The surface this binder covered on its target, a YolD-like family protein from Terribacillus saccharophilus, was made of helical segments together with a neighboring strand and loops. It mixed charged and polar side chains with a few hydrophobic ones. All structures and binding outcomes here were predicted by computer, and none was measured.

Target sequence: MNERGSIKWTSLMLPEHIQELKRLRQRQYDVNQPVLSEDQQEEIQRKVREAYESQAPVTVEYYENKRMHSVSGTIDKVNLTMRRVEISSRTGLDYITFNKISNIMFK

The binder was a nanobody of 124 residues, starting from this sequence: QVQLVESGGGLVQAGDSLRLACAASGITSSIKVMGWFRQAPGKEREYIARIMWSDGSTYYADSVKGRYTISRDNAKNTAYLQMNSLKPEDTANYYCAAKEDPAFLGMWLLWDYWGQGTQVTVSS

The predicted pose of the binder on its target:
């Protein structure tokens, strides 16, 4: 091993290289928020209203923290002031901002 | 803190044209999008057109595409809706709306400011 003018495989494992590998690994699981058409957004609003009025169980898919999530339950409130739906599930109460909803499905 | 006033509605015959205006007043610098919605008796409110304040890009619902044109006058803080080749099924109360966040424009419940509406009636 010489330190002048050459790079060995072990010296390529510098701290900044390890951080770059971690960033690449984290980015592997990141997703972008789905881009919804304006027509799809109108349909989601229709389904939210229908689910609230009927109290039918739904599964809501939403985007948060660079990941897609889902919650199943009933919509207890459509909060227009906070711009969110409030969903009761078996694990508790969840709050989902309208602009993060990507899909809603009736069971 | 933003007020919208529509004008230009009325009674016309099928095939006629009509131009609606929506004048914004108040703290209008916060507005990023202006748009038009309509509601016919017994129907849900329909998203029909919008214009982005920054670059003038537009959207039209399929029901009006090719017949309606939205435009803007930045100096007057006014959006216009030119409606051509009007049909009886275009009869509705037309609402102007404005939004500060230029996202999720298809969700009319998320629009920030609304006018009181102007009636358009198209007779056959």
């Amino acid at each position: 091993m010489n330190e002048r003018g050459s790079i060995k495989w072990t010296s390529l494992m510098l701290p900044e290289h390890i951080q770059e590998l971690k960033r690449l690994r984290q980015r592997q699981y990141d997703v972008n928020q789905p881009v919804l058409s304006e027509d799809q957004q109108e349909e989601i609003q229709r389904k939210v209203r229908e689910a609230y009025e009927s109290q039918a169980p739904v599964t809501v898919e939403y985007y948060e923290n660079k990941r897609m999530h889902s919650v199943s339950g009933t919509i207890d409130k459509v909060n227009l002031t906070m711009r969110r739906v409030e969903i009761s599930s078996r694990t508790g109460l969840d709050y989902i901002t309208f602009n993060k909803i990507s899909n809603i499905m009736f069971k | 803190q933003v007020q919208l006033v529509e004008s230009g509605g009325g009674l016309v015959q099928a095939g006629d044209s009509l131009r609606l205006a929506c004048a914004a007043s108040g703290i209008t610098s916060s507005i990023k999008v202006m748009g038009w919605f309509r509601q016919a008796p017994g129907k849900e409110r329909e998203y029909i057109a919008r214009i982005m304040w920054s670059d003038g890009s537009t959207y039209y619902a399929d029901s009006v595409k090719g017949r309606y044109t939205i435009s803007r006058d930045n100096a007057k803080n006014t959006a216009y809706l030119q409606m051509n080749s009007l049909k009886p099924e275009d009869t509705a109360n037309y609402y102007c709306a404005a939004k500060e966040d230029p996202a999720f424009l298809g969700m009319w419940l998320l629009w920030d400011y609304w006018g009181q509406g102007t009636q358009v009636t198209v007779s056959s």

Residues are numbered sequentially along each chain, without an antibody numbering scheme. Each round made one swap in the reference, meaning the best design so far. The first reference was the starting design, which could not be placed on the target with confidence.

Round 1 tried D101Q in the binder's CDR3, removing a negative charge from a residue with no assignable contacts. According to the prediction, the swap made the binder worse at holding the target. The variant also lacked a reliable pose, so contacts could not explain the decline. D101 stayed.

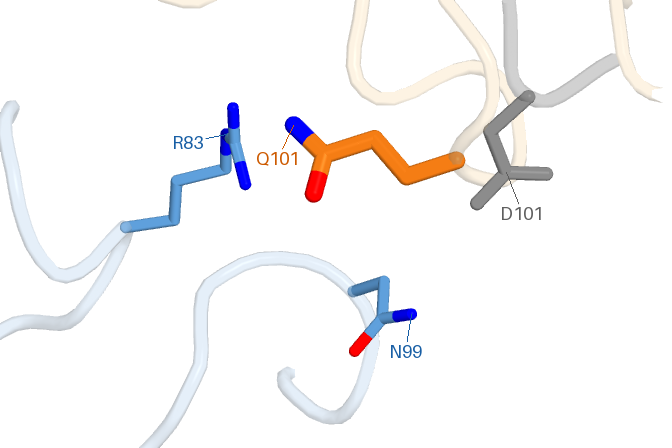
D101Q near target R83 and N99, with the old side chain in gray, the new one in orange and the target's residues in blue. The close-ups each come from a single predicted structure, whose polar contacts are dashed; the text counts only contacts that most of the models share.

Round 2 made the swap M107F, also in CDR3, where the methionine's partners were likewise unknown. The computed effect on binding was favorable. A pose now emerged, with F107 resting against target Q41, I44 and F98. A rigid aromatic ring probably filled this partly hydrophobic patch better than a flexible methionine had. The variant became the reference.

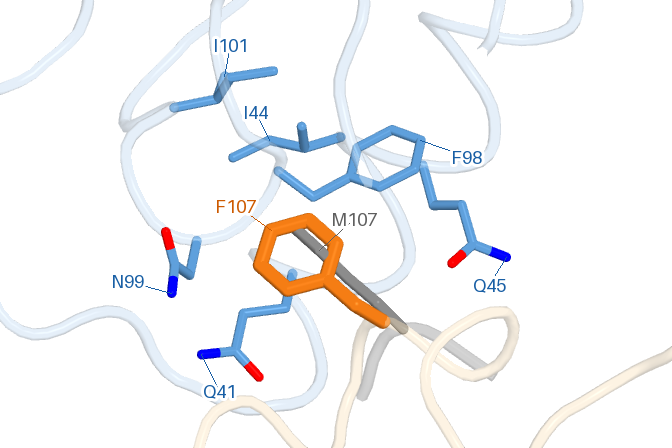
M107F among target residues including Q41, I44 and F98.

Round 3 assessed F104Y, adding a hydroxyl to a CDR3 ring that lay against target N99. In the model, the binder far outperformed the reference. Y104 lay against N99 just as the phenylalanine had, so the contacts did not account for the gain, although a hydroxyl may have suited these polar surroundings. Y104 was carried forward alongside F107.

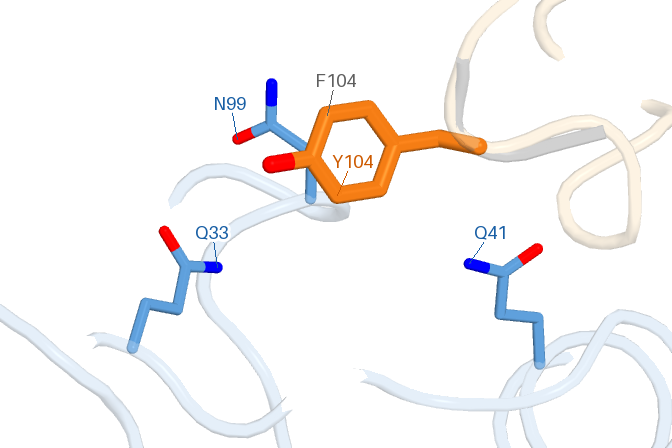
F104Y with target Q33, Q41 and N99.

In round 4 the swap was A103S, at a CDR3 position with no consistent target contact. The result was predicted to be a much looser binder than the reference. The serine found no steady partner either, but other contacts shifted. Binder Y104 gained hydrogen bonds to target Q33 and the backbone of N99, while binder W108 lost its packing against target E42. The swap may have reshaped the loop, and the added hydrogen bonds evidently did not compensate. A103 was kept.

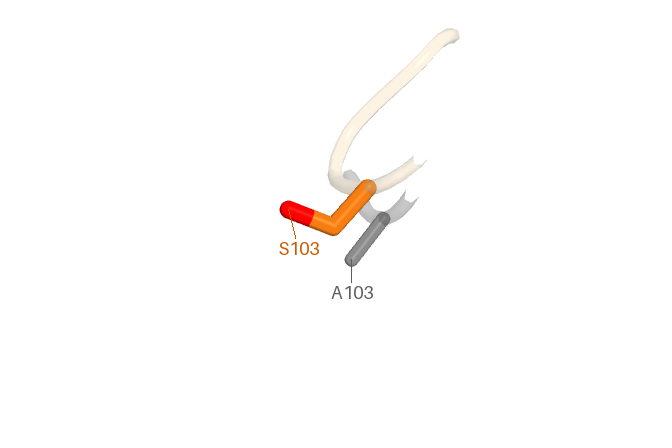
A103S, with no target residue near enough to be drawn.

Round 5 introduced F107Q, putting a polar amide in place of the ring that met target Q41, I44 and F98. After this swap, the binder was expected to hold on far more loosely than the reference, and it no longer had a dependable pose. Since phenylalanine had beaten both methionine and glutamine, the patch seemed to favor a broad aromatic face. F107 remained.

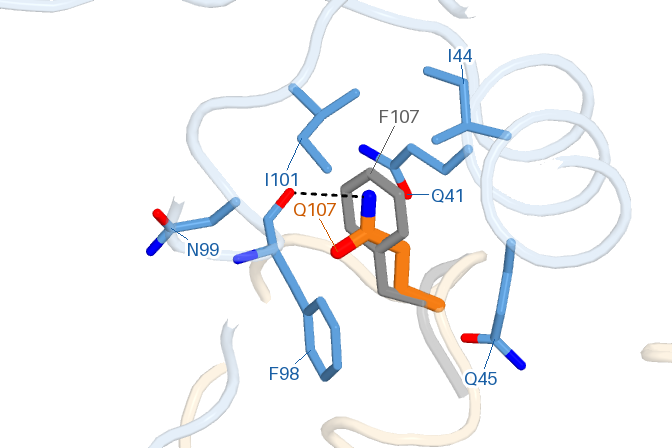
F107Q beside target residues including Q41, I44 and F98.

Round 6 turned to CDR2 with R50A, shortening an arginine that formed a salt bridge with target E38. The prediction made the binder much worse at holding the target, and its placement became uncertain. Alanine had neither the reach nor the charge to pair with E38, which suggested that the salt bridge helped anchor the binder. R50 was retained.

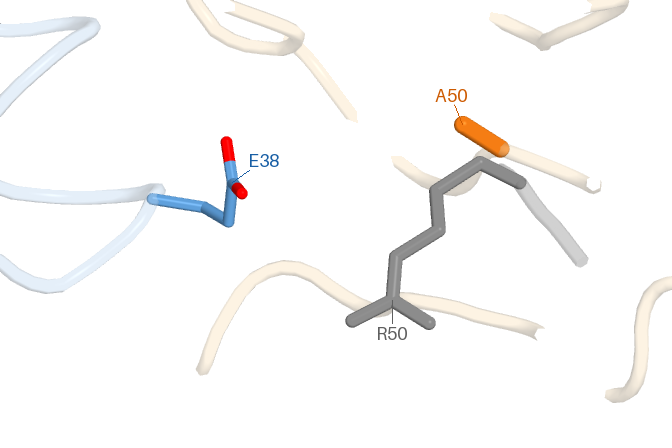
R50A and target E38.

Round 7 tested G106K, at a CDR3 glycine whose backbone hydrogen-bonded to target Q41. For predicted binding, the swap was strongly unfavorable. No trustworthy pose remained. Glycine allows close approach and unusual backbone angles, and a long lysine may have interfered with either, even with acidic target residues nearby. The reference was unchanged.

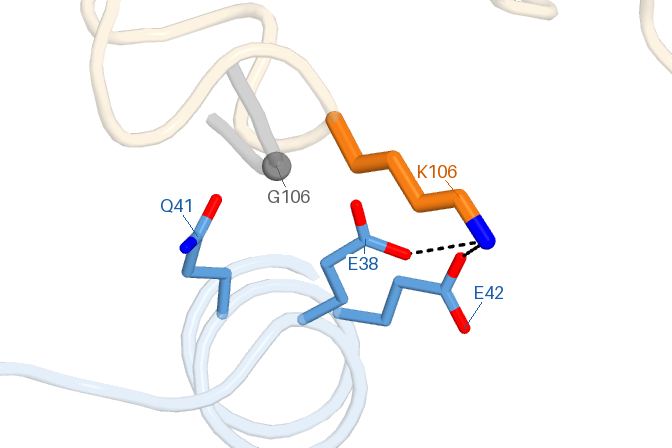
G106K with target E38, Q41 and E42.

Round 8 assessed L109Q in CDR3. The leucine leaned on target Q45 and also hydrogen-bonded to it through the backbone. The modelled binder fell far short of the reference and could not be confidently positioned. Glutamine could in principle have made the same backbone bond, so the likelier cost was the loss of leucine's nonpolar packing. L109 stayed.

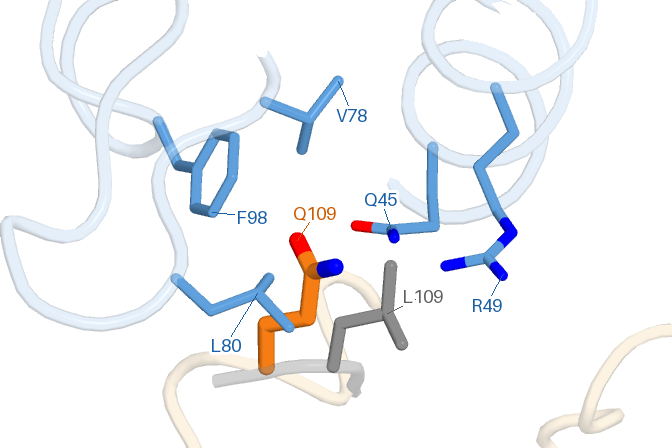
L109Q among target Q45, R49, V78, L80 and F98.

Round 9 evaluated L109K, placing a positive charge on the same residue that packed and bonded with target Q45. This was computed to be a far looser binder than the reference, without a settled pose. Like glutamine, lysine replaced a branched hydrocarbon with a polar-tipped chain, and its charge may also have been repelled by nearby target R49. The swap was discarded.

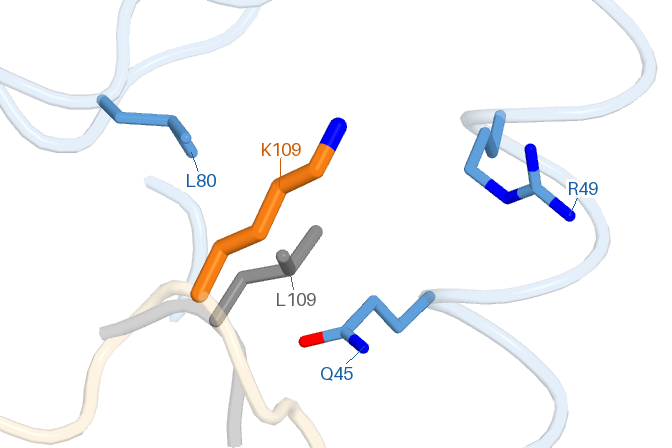
L109K laid onto the earlier design's pose, with target Q45, R49 and L80.

Round 10 made the swap Y59V in CDR2, where the tyrosine packed against target E38 and hydrogen-bonded to D39. Afterward, the binder was predicted to hold the target more tightly than the reference did. V59 only grazed E38 and made no bond to D39, while over in CDR3, L109 gained packing against target R49. The smaller side chain may have let the binder settle slightly differently, so that giving up a hydrogen bond was worthwhile. This variant, carrying F107, Y104 and V59, became the reference.

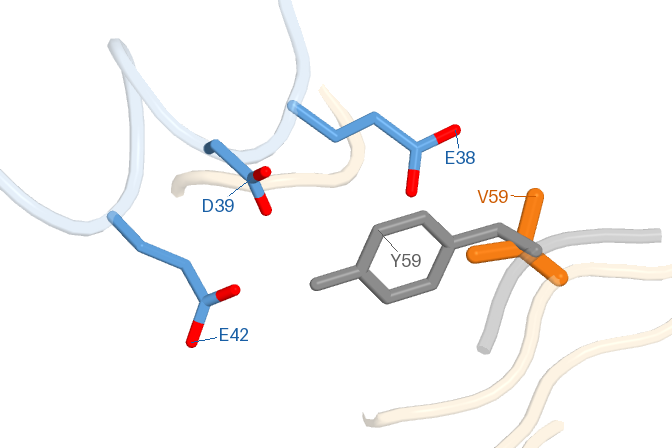
Y59V with target E38, D39 and E42.

Round 11 tried D112G, removing the CDR3 aspartate that formed a salt bridge with target R83. By the prediction, this left the binder far worse at holding the target, with no reliable pose. The lost charge pair was the likely cause, though glycine could also have made the loop floppier. D112 was kept.

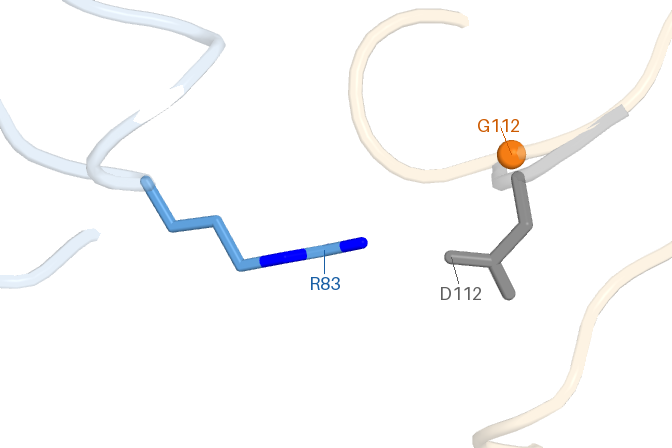
D112G laid onto the earlier design's pose, with target R83.

Round 12 tested G106D, at the glycine whose backbone bonded to target Q41. The computed effect on binding was highly unfavorable, and the pose became doubtful. Aspartate may have been repelled by target E38 and E42, but the oppositely charged lysine had also fared badly. The simpler inference was that this position needed glycine's small size or backbone freedom, and G106 remained.

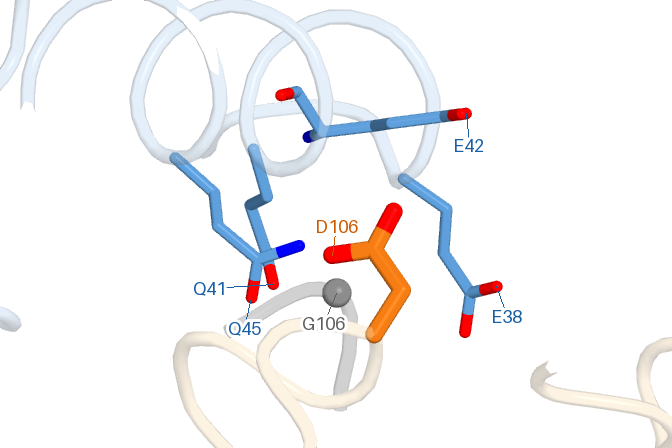
G106D near target E38, Q41, E42 and Q45.

Round 13 assessed L110Y in CDR3. The leucine nestled against target L80, R83 and F98, and its backbone hydrogen-bonded to R83. The variant was predicted to underperform the reference by a wide margin, and it had no convincing placement. Tyrosine was probably too long or too polar for a nook that fitted leucine. L110 was retained.

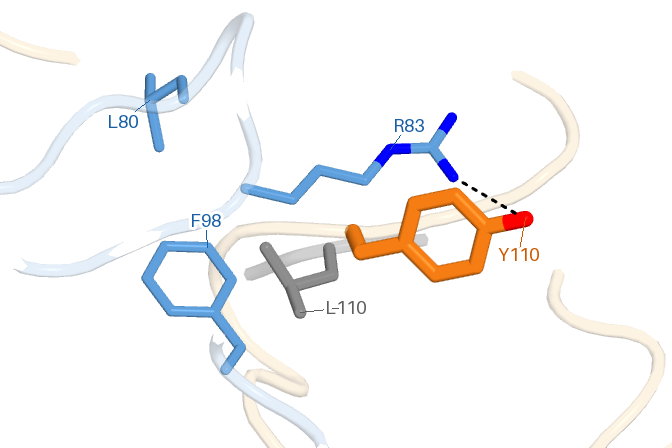
L110Y with target L80, R83 and F98.

Round 14 evaluated Y104W, enlarging a ring that by then touched target Q41 as well as N99. The model described a much looser binder than the reference, lacking a secure pose. Tryptophan was bulkier than tyrosine and, like phenylalanine, had no hydroxyl. The preference therefore seemed to be for tyrosine's particular shape and polar tip, and Y104 stayed.

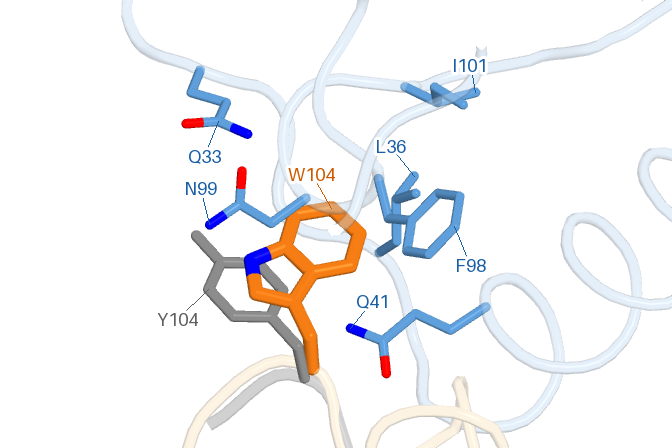
Y104W among target residues including Q33, Q41, F98 and N99.

Round 15 applied L109K to the reference containing V59, in which the leucine packed against both target Q45 and R49 and kept its backbone bond to Q45. After the swap, the expected grip was far looser than the reference's, and the pose was again unresolved. The need for a nonpolar side chain here apparently held in both backgrounds, so L109 remained.

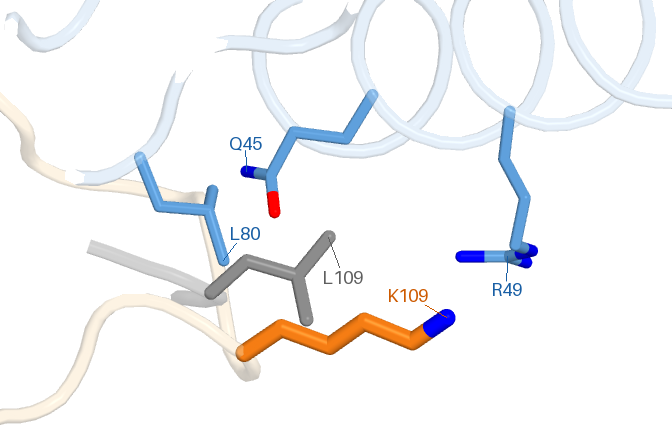
L109K with target Q45, R49 and L80.

Round 16 tried L105A, trimming a CDR3 leucine that lay against target E38 and hydrogen-bonded to Q41 through its backbone. According to the prediction, the binder became much worse at holding the target. A105 merely brushed E38 and Q41. The leucine's bulk had probably both covered E38 and positioned the backbone for its bond, and L105 was kept.

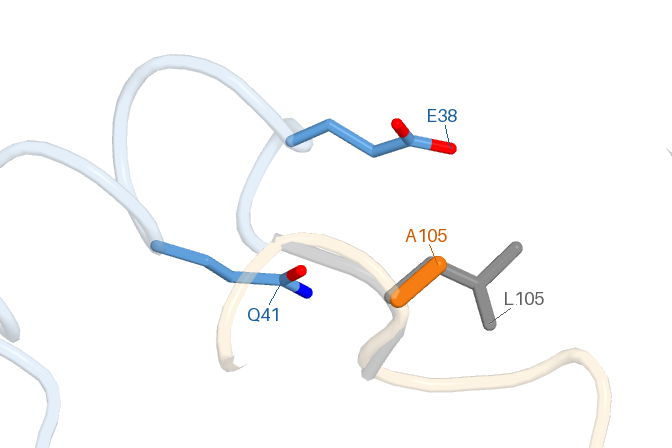
L105A with target E38 and Q41.

The best design overall was the one from round 10, combining M107F, F104Y and Y59V. It was predicted to bind far better than the start, although its modelled interface was only moderately confident.

Final sequence: QVQLVESGGGLVQAGDSLRLACAASGITSSIKVMGWFRQAPGKEREYIARIMWSDGSTVYADSVKGRYTISRDNAKNTAYLQMNSLKPEDTANYYCAAKEDPAYLGFWLLWDYWGQGTQVTVSS

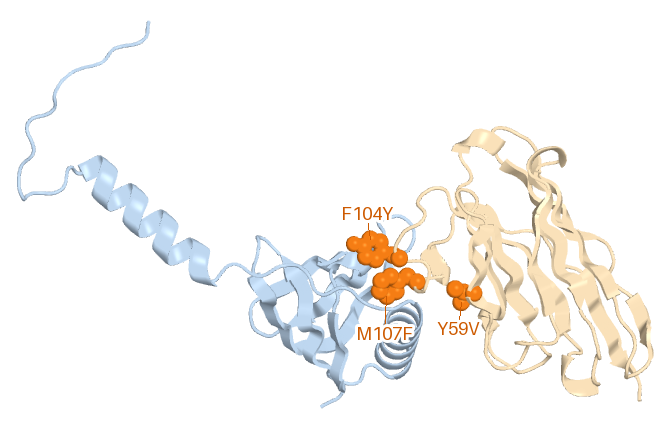
The whole final complex, with the target in pale blue, the binder in pale orange and the side chains that differ from the start as orange spheres.

For this target, the predictions favored an interface carried mainly by the binder's CDR3. They preferred phenylalanine at 107 against target Q41, I44 and F98, and tyrosine at 104 against Q41 and N99. Leucines suited 105 against E38, 109 against Q45 and R49, and 110 against L80, R83 and F98, while 106 called for glycine. Backbone hydrogen bonds from this loop to target Q41, Q45 and R83 accompanied the packing.

The favored design also paired charges, binder R50 with target E38 and binder D112 with target R83. Binder W108 contacted target E42 and Q45, and framework Y47 contacted E38 and E42, though neither was tested by a swap. At binder position 59, the smaller valine was preferred to tyrosine.

The predictions argued against breaking either salt bridge, putting polar side chains at 107 or 109, giving 106 a charged side chain, enlarging 104 or 110, and shrinking 105. They also favored leaving alanine at 103, where even a small change with no steady target contact proved costly in the model.